The target is the head decoration protein, and the starting binder is a minibinder of 89 residues.

Target sequence: MIFSKTSVSGTVEILAADEFTAIPILVDETSAVKAGTPMTSAGKKIAATSFATAAGMLLYDVDPTVNPNGALLVQGVVDKKKAQAHSGVTLDTTFAVPGIILRDNIGVNE
Starting binder sequence: SRIRIYQSGKGSLILLQLPDPATGKLRTVLISVNLEELDDGEEFRAELDIHVPSSLSPEDFERWYDAAFDEIERHEDEIDAFFRAYLAQ

Predicted complex (target, then binder):
């Protein structure tokens, strides 16, 4: 197998703890999706009034016109303030993915 | 270092635990992988998109990126065996 560096990406750190579980997802959108955006299992972003269909949260920024491969956070602790600020999505109680904890505290990294 | 490899029909991820160059604290690095078949299936190219914290200085960004790639190279045989087994069936 031949390994090549094809890109270098910066990400906003939305995790509040170092332990997490993410799974691969193909982002099925026509434009970039920011880290912290709730996503369905079909790779669609949820920016609407209800997050009941969320399967997880996008862990890093994805531009599907360049590379649609993303990481769906399914278990872990999220810095809610950072995730909302970066994604532009205001999370409410309809976001209830089992395994994801939204930490409401102002960011102190441990 | 701990390495975890995930593959589905939709995409591939590698997760590494590496020391943060600024703090020394272990952090998980996310690497998205695009596999390309070469030589009629005799070889594969793994194109890596390495995701680093966006808050790093340019100097720390380069060190973090290089550390992640070096760790991938240290696990090359394990990664190669994993993807070859997955692609075979």
């Amino acid at each position: 197998m031949i390994f090549s560096k094809t890109s270098v990406s910066g990400t906003v750190e939305i995790l509040a703890a170092d332990e997490f579980t993410a799974i691969p997802i193909l982002v099925d959108e026509t434009s970039a999706v920011k880290a912290g955006t709730p996503m369905t299992s079909a790779g669609k972003k949820i920016a609407a009034t209800s997050f009941a269909t969320a399967a997880g949260m996008l862990l890093y920024d994805v531009d599907p016109t360049v590379n649609p491969n993303g990481a769906l956070l399914v278990q872990g602790v999220v810095d809610k303030k950072k995730a909302q600020a970066h994604s532009g999505v205001t999370l409410d109680t309809t976001f209830a993915v089992p395994g994801i904890i939204l930490r409401d505290n102002i960011g102190v990294n441990e | 270092s701990r390495i975890r490899i995930y593959q589905s029909g939709k995409g591939s991820l590698i997760l590494l635990q590496l020391p943060d160059p600024a703090t020394g604290k272990l952090r998980t690095v996310l690497i998205s992988v695009n596999l390309e078949e070469l030589d009629d299936g005799e070889e594969f190219r793994a194109e890596l998109d390495i995701h680093v914290p966006s808050s790093l200085s340019p100097e720390d960004f380069e060190r973090w990126y290089d550390a992640a790639f070096d760790e991938i190279e240290r696990h090359e045989d394990e990664i190669d065996a994993f993807f070859r087994a997955y692609l075979a069936q």

Every structure described here is a computed model, and every statement that one binder is better or worse than another rests on a predicted interface score, not on a measurement.

The first mutant carries E47→K. By the model's reckoning, it is about as good a binder as the starting design, which therefore remains the template. E47 lies on the binder's fourth strand, where its side chain rests against the target's T6. K47 makes only light contact with the target's S4 and T6. Around it, the binder's F44 loses its contact with the target's M1 and D80 loses a hydrogen bond to the backbone of M1, while F61 gains contact with G10 and I79 with M1. E47 forms no salt bridge in the template, which may be why reversing its charge costs so little.

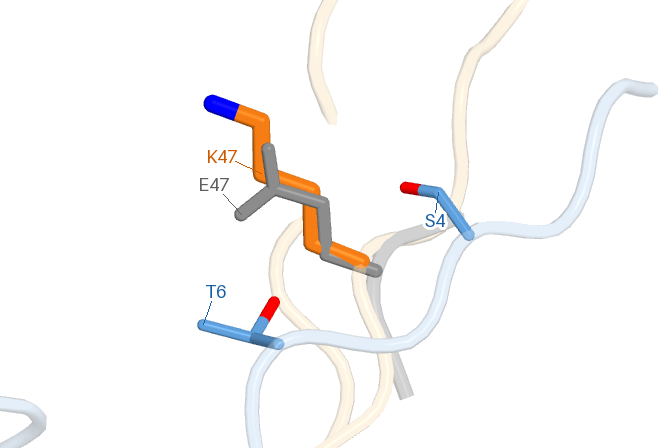
Close-up of E47→K, with the old side chain in gray, the new one in orange and the target's S4 and T6 in blue. Only one of the repeated predictions is pictured each time, with dashes for its possible hydrogen bonds; the description keeps to bonds found in a majority of the models.

The next mutant combines S54→R, in the loop after strand 4, with F83→Y, near the end of the helix. Effect on the binder's predicted hold on the target: tighter. Both substitutions are carried forward into the template. S54 touches the target's G10 and T11, and its side chain hydrogen-bonds to the backbone of T11. R54 gives up that side-chain bond but keeps the backbone pairing with T11 and reaches V12. Y83 stays against M1, as F83 did. A longer side chain at position 54 plausibly helps by extending the contact to V12, but the two substitutions are never separated, so neither can be credited alone.

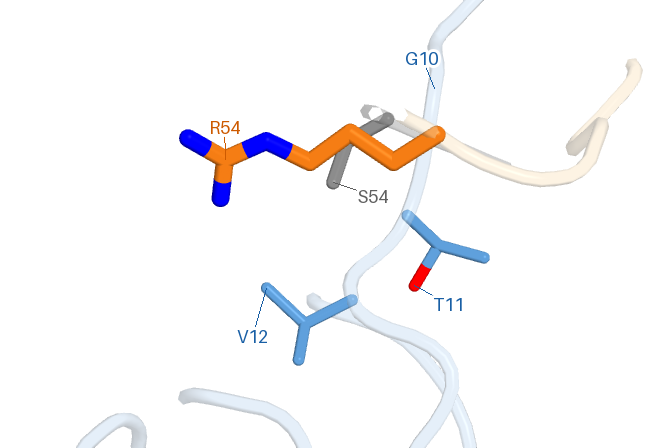
Close-up of S54→R, with the target's G10, T11 and V12 drawn.

L13→F follows, on strand 2. Carrying it, the binder is predicted to bind much like the template, which stays unchanged. L13 sits against the target's P24 and A71. The larger F13 keeps both and adds A22 and I23, and the binder's S8 regains a contact with P24. Against this, L30 no longer meets the target's L59, E47 leaves T6, and I50 loses a backbone hydrogen bond with S7. The wider apolar contact of the aromatic ring is perhaps offset by these losses.

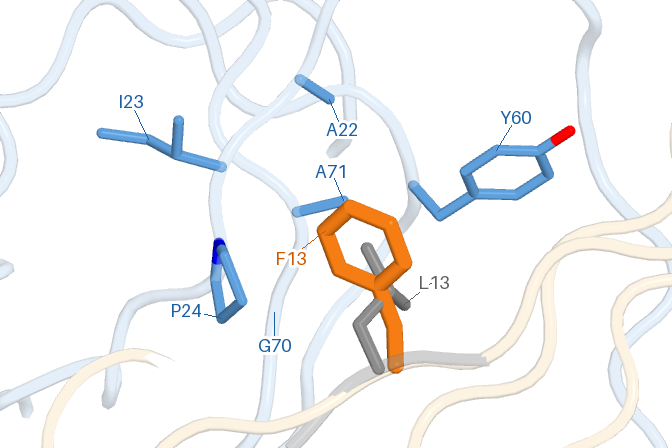
Close-up of L13→F, with the target's A22, I23, P24, Y60, G70 and A71 drawn.

A double mutant then pairs E47→D with F61→L, the latter at the start of the helix. Predicted binding to the target remains comparable, and neither substitution is kept. D47 exchanges the contact of E47 with T6 for a hydrogen bond to the target's S4. F61 lies against V8, S9 and G10, whereas the smaller L61 retains only S9. The binder's I50 newly touches V8, which may make up part of the difference.

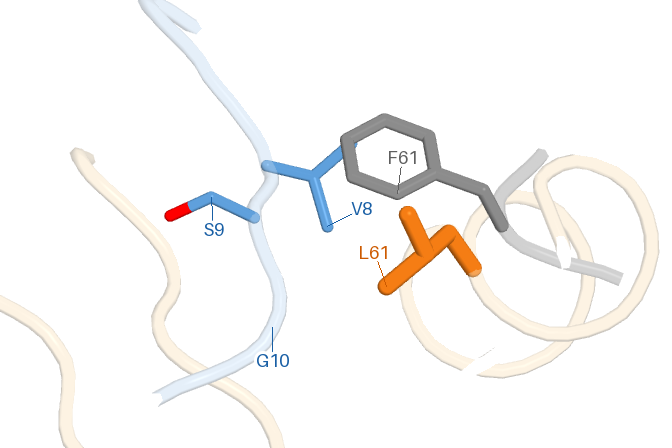
Close-up of F61→L, with the target's V8, S9 and G10 drawn.

The mutant E76→R changes a helix residue that faces the first residues of the target. It is probably a worse binder, according to the prediction, and the template stands. E76 rests against M1 and F3. R76 hydrogen-bonds through its side chain to the backbone of M1 and still touches F3, but it no longer packs against M1 as E76 does. The binder's F44 also loses M1, E47 loses T6, and L48 loses a backbone hydrogen bond to T6. The new hydrogen bond apparently does not repay the lost contacts.

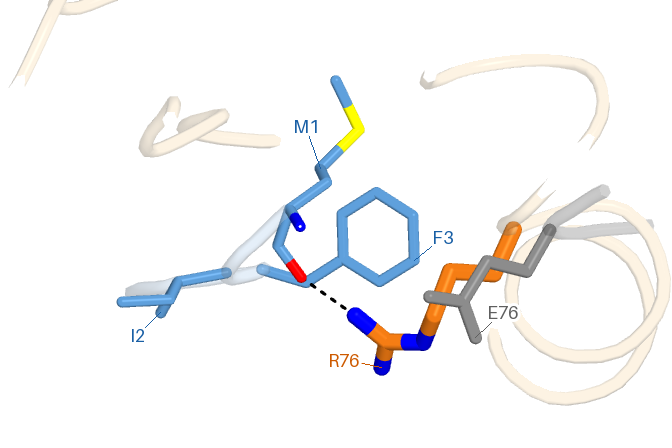
Close-up of E76→R, with the target's M1, I2 and F3 drawn.

The same helix face is altered again by E76→D together with D80→S. This mutant is predicted to bind less strongly, so the template is retained. D76 keeps its negative charge but is shorter, and it touches F3 without M1. D80 rests against M1 in the template, while S80 has only slight contact with M1 and F3. On strand 4, the binder's E43 loses both its contact with M1 and its side-chain hydrogen bond to the backbone of M1. The shorter side chains probably leave M1 poorly held, although the share of each substitution is unknown.

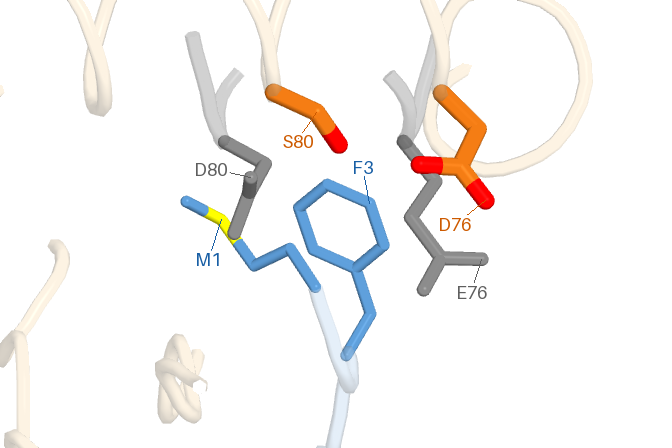
Close-up of E76→D and D80→S, with the target's M1 and F3 drawn.

On strand 2, the next mutant replaces glycine with alanine, G11→A. By the model's reckoning, it is a stronger binder than the template, and A11 is carried forward. G11 only grazes the target's P24, L26 and N69. A11 settles against P24, I25 and L26. The added methyl group is small and apolar, and it presumably suits these mostly apolar neighbours. Elsewhere, the binder's L13 gains Y60, P53 gains E13 and R54 gains G10, while E47 loses T6 and H51 loses a hydrogen bond to S9.

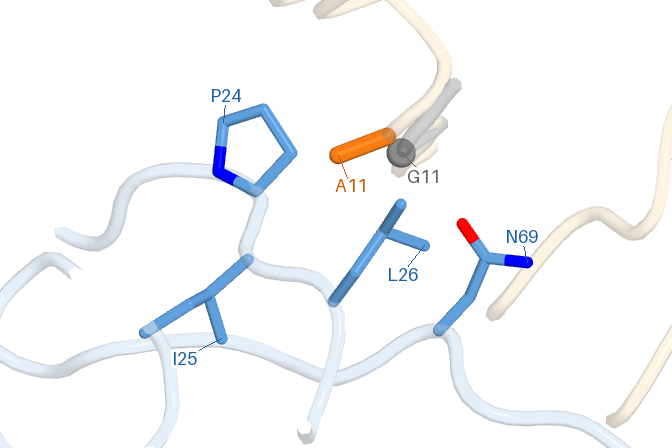
Close-up of G11→A, with the target's P24, I25, L26 and N69 drawn.

Y6→M lies on strand 1, close to the same proline. Effect on the predicted hold on the target: tighter again, and M6 joins the template. Y6 touches only the target's P24. M6 keeps that contact and adds I23. Methionine is flexible and lacks the polar hydroxyl of tyrosine, which may let it fit better against two apolar residues.

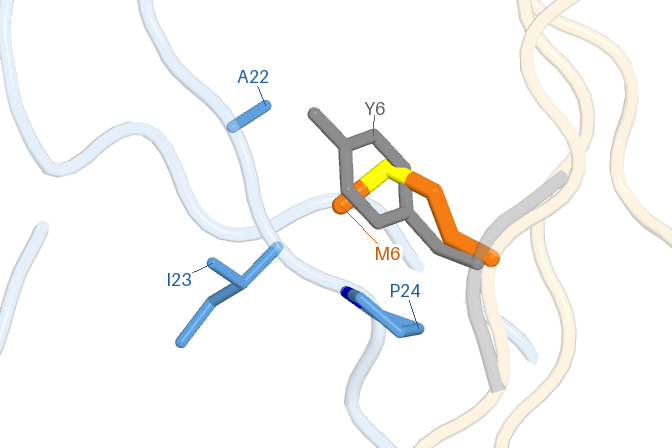
Close-up of Y6→M, with the target's A22, I23 and P24 drawn.

The mutant F44→L concerns strand 4. Carrying this substitution, the binder is predicted to bind about as well as the template, which does not change. L44 preserves both features of F44, the contact with the target's M1 and the backbone pairing with I2. The binder's R45 gains a hydrogen bond to S4, but L48 loses a backbone bond with S7, and D49 loses hydrogen bonds to S7 and S9. Either apolar side chain seems able to cover M1.

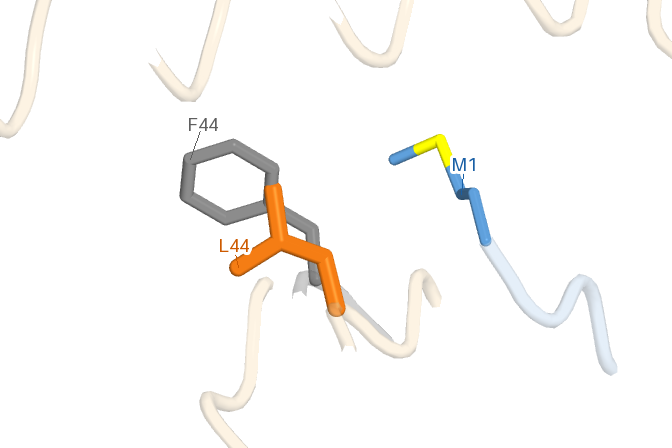
Close-up of F44→L, with the target's M1 drawn.

E47→D now returns as a single substitution. Predicted binding remains comparable, and E47 is kept. In the current template E47 only brushes the target's S4, T6 and N67, whereas D47 hydrogen-bonds to S4, as it does in the earlier double mutant. One added polar contact thus appears to be worth little here. With K47 also near neutral, the position looks tolerant.

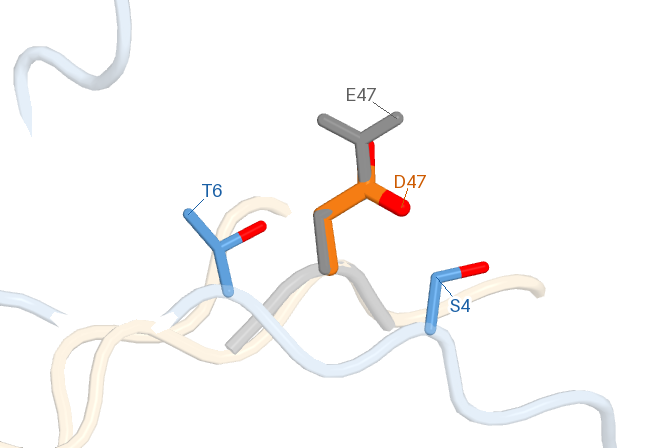
Close-up of E47→D, with the target's S4 and T6 drawn.

The next mutant joins A11→V to L13→F on strand 2. It is probably a worse binder, as the model predicts, and both positions revert to the template. V11 keeps the contacts of A11 with P24, I25 and L26 and adds N69. F13 again covers A22, I23, P24 and A71 but gives up Y60. The binder's L15 loses F20, L30 loses L59 and F61 loses G10, although N34 gains hydrogen bonds to N67 and N69. Since L13→F alone is near neutral in an earlier template, the bulk of V11, or its combination with F13, may be responsible, but no mutant isolates it.

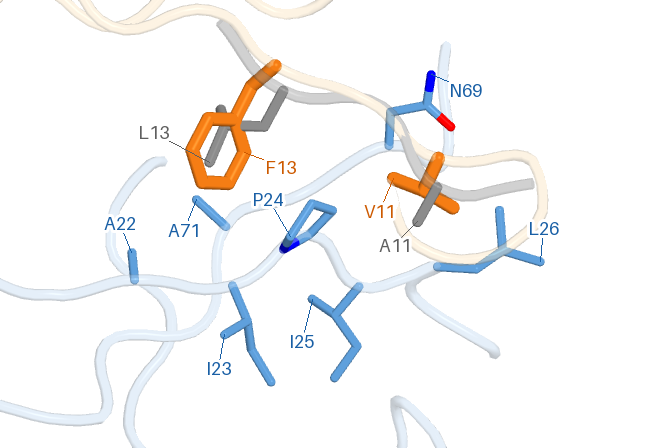
Close-up of A11→V and L13→F, with the target's A22, I23, P24, I25, L26, N69 and A71 drawn.

V33→H follows on strand 3. In the model, this mutant is expected to be the weaker binder, and V33 remains. The backbone of residue 33 hydrogen-bonds to the target's N69 before and after. The binder's S12 and N34 gain hydrogen bonds to N69 and S32 gains one to N67, while D49 loses its bond to S9. These contacts do not explain the poorer prediction.

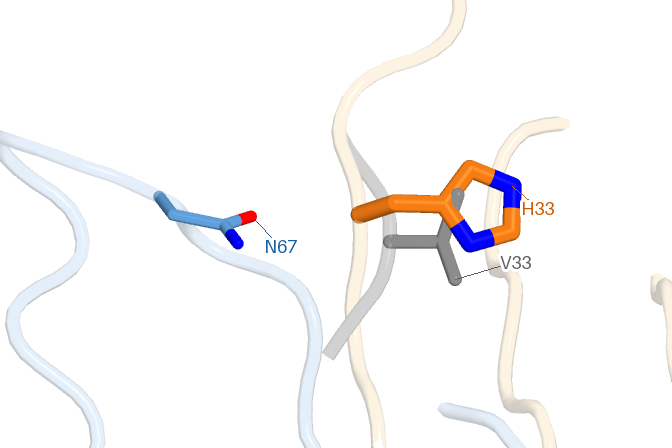
Close-up of V33→H, with the target's N67 drawn.

The mutant S8→N, S32→A alters strands 1 and 3. By the model's reckoning, it is a stronger binder than the template, and both substitutions are carried forward. S8 only grazes P24, whereas N8 rests against it and hydrogen-bonds through its side chain to its backbone. S32 contacts Y60 and hydrogen-bonds to it. A32 loses that bond but touches both Y60 and N69, and its backbone hydrogen-bonds to N67. The longer polar side chain of N8 may contribute, but the two effects cannot be separated.

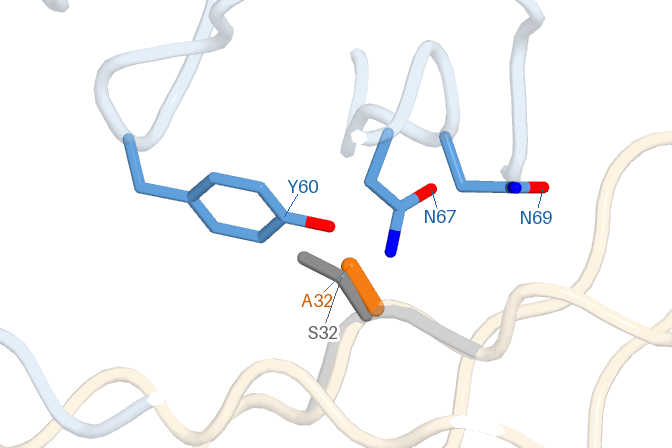
Close-up of S32→A, with the target's Y60, N67 and N69 drawn.

Next come N8→F and D49→L together. Effect on the predicted hold on the target: much looser, and the template is kept. N8 makes the contacts with P24 just described, and D49 touches T6 and N67 while hydrogen-bonding to S7 and N67. For F8 and L49 the model gives no placement reliable enough to read contacts from. Both substitutions replace polar side chains that hydrogen-bond to the target with apolar ones, which may underlie the large loss, though not in known proportions.

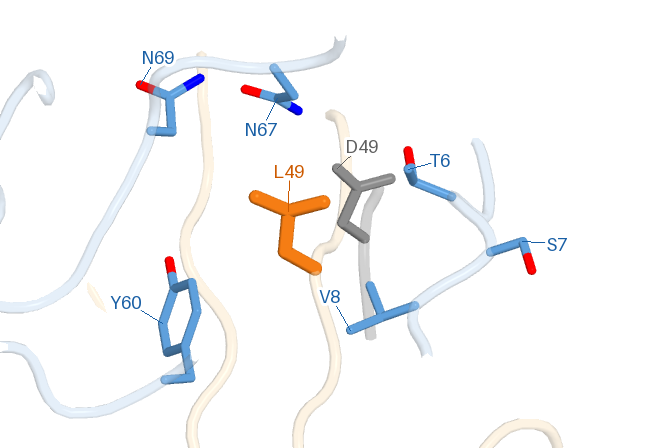
Close-up of D49→L, with the target's T6, S7, V8, Y60, N67 and N69 drawn.

P53→L changes the loop beside R54. Carrying it, the binder is predicted to bind better than the template, and L53 is carried forward. P53 has only slight contact with the target's T11 and E13. L53 lies against L59 and Y60, and its backbone pairs with that of G10. The gain plausibly reflects the larger apolar contact. Nearby, the binder's R27 exchanges its salt bridge with E13 for one with D18, and N34 gains a side-chain hydrogen bond to the backbone of V66.

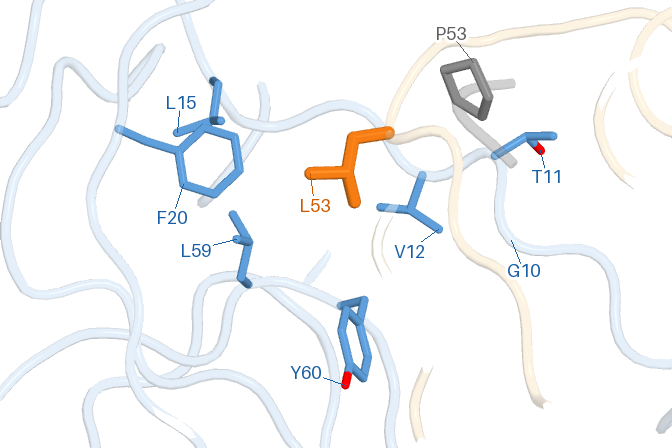
Close-up of P53→L, with the target's G10, T11, V12, L15, F20, L59 and Y60 drawn.

The mutant H51→V, V52→Q affects the junction of strand 4 and this loop. Its predicted binding deteriorates severely, and the template is unchanged. H51 touches G10 and Y60, whereas V51 keeps only Y60. The backbone of residue 52 pairs with S9 instead of G10. The binder's L13 loses Y60, and A32 loses both N67 and N69. These losses point in the predicted direction but hardly account for its size, and the two substitutions are not separated.

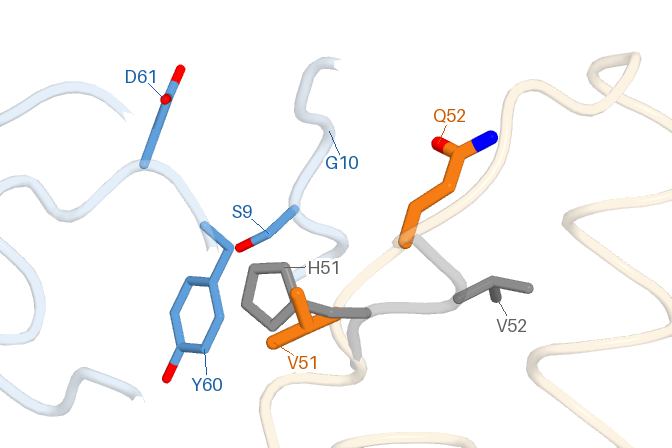
Close-up of H51→V and V52→Q, with the target's S9, G10, Y60 and D61 drawn.

The best design is thus the template that carries L53. It differs from the start by Y6→M, S8→N, G11→A, S32→A, P53→L, S54→R and F83→Y, and it is predicted to bind far better.

Final binder sequence: SRIRIMQNGKASLILLQLPDPATGKLRTVLIAVNLEELDDGEEFRAELDIHVLRSLSPEDFERWYDAAFDEIERHEDEIDAFYRAYLAQ

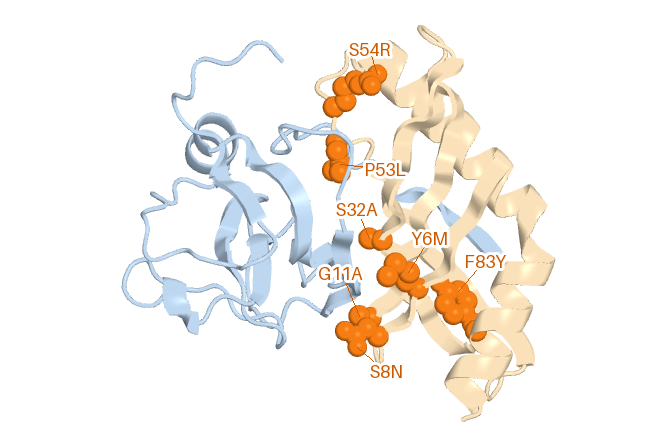
The whole final complex, with the target in pale blue, the binder in pale orange and the side chains that differ from the start as orange spheres.

Taken together, the predictions favor a binder that fits this target in three regions. Around P24, they favor a flexible apolar side chain at position 6 and a small one at position 11, where alanine surpasses glycine; valine there is doubtful, having been tried only with F13. Asparagine at position 8 is favored together with A32, and a large aromatic side chain there is best avoided, although F8 was tried only alongside L49.

Around M1 and F3, the helix is best left with E76, since both arginine and, alongside S80, aspartate are predicted to be worse. D80 is prudently kept as well. F44 seems to need only an apolar side chain, as leucine is predicted to serve equally. Between these regions, the backbone of strand 4 pairs with the target from I2 to T6, and position 47 appears to accept either charge.

Around G10, L59 and Y60, a large apolar side chain at position 53 is favored. H51 and V52 are safer kept, as is D49, though each was changed only in a pair. V33 should not become histidine, for reasons the contacts leave open. K25 and R27 both form salt bridges with D18 in the final model, so positive charge looks suitable there, but neither position was varied.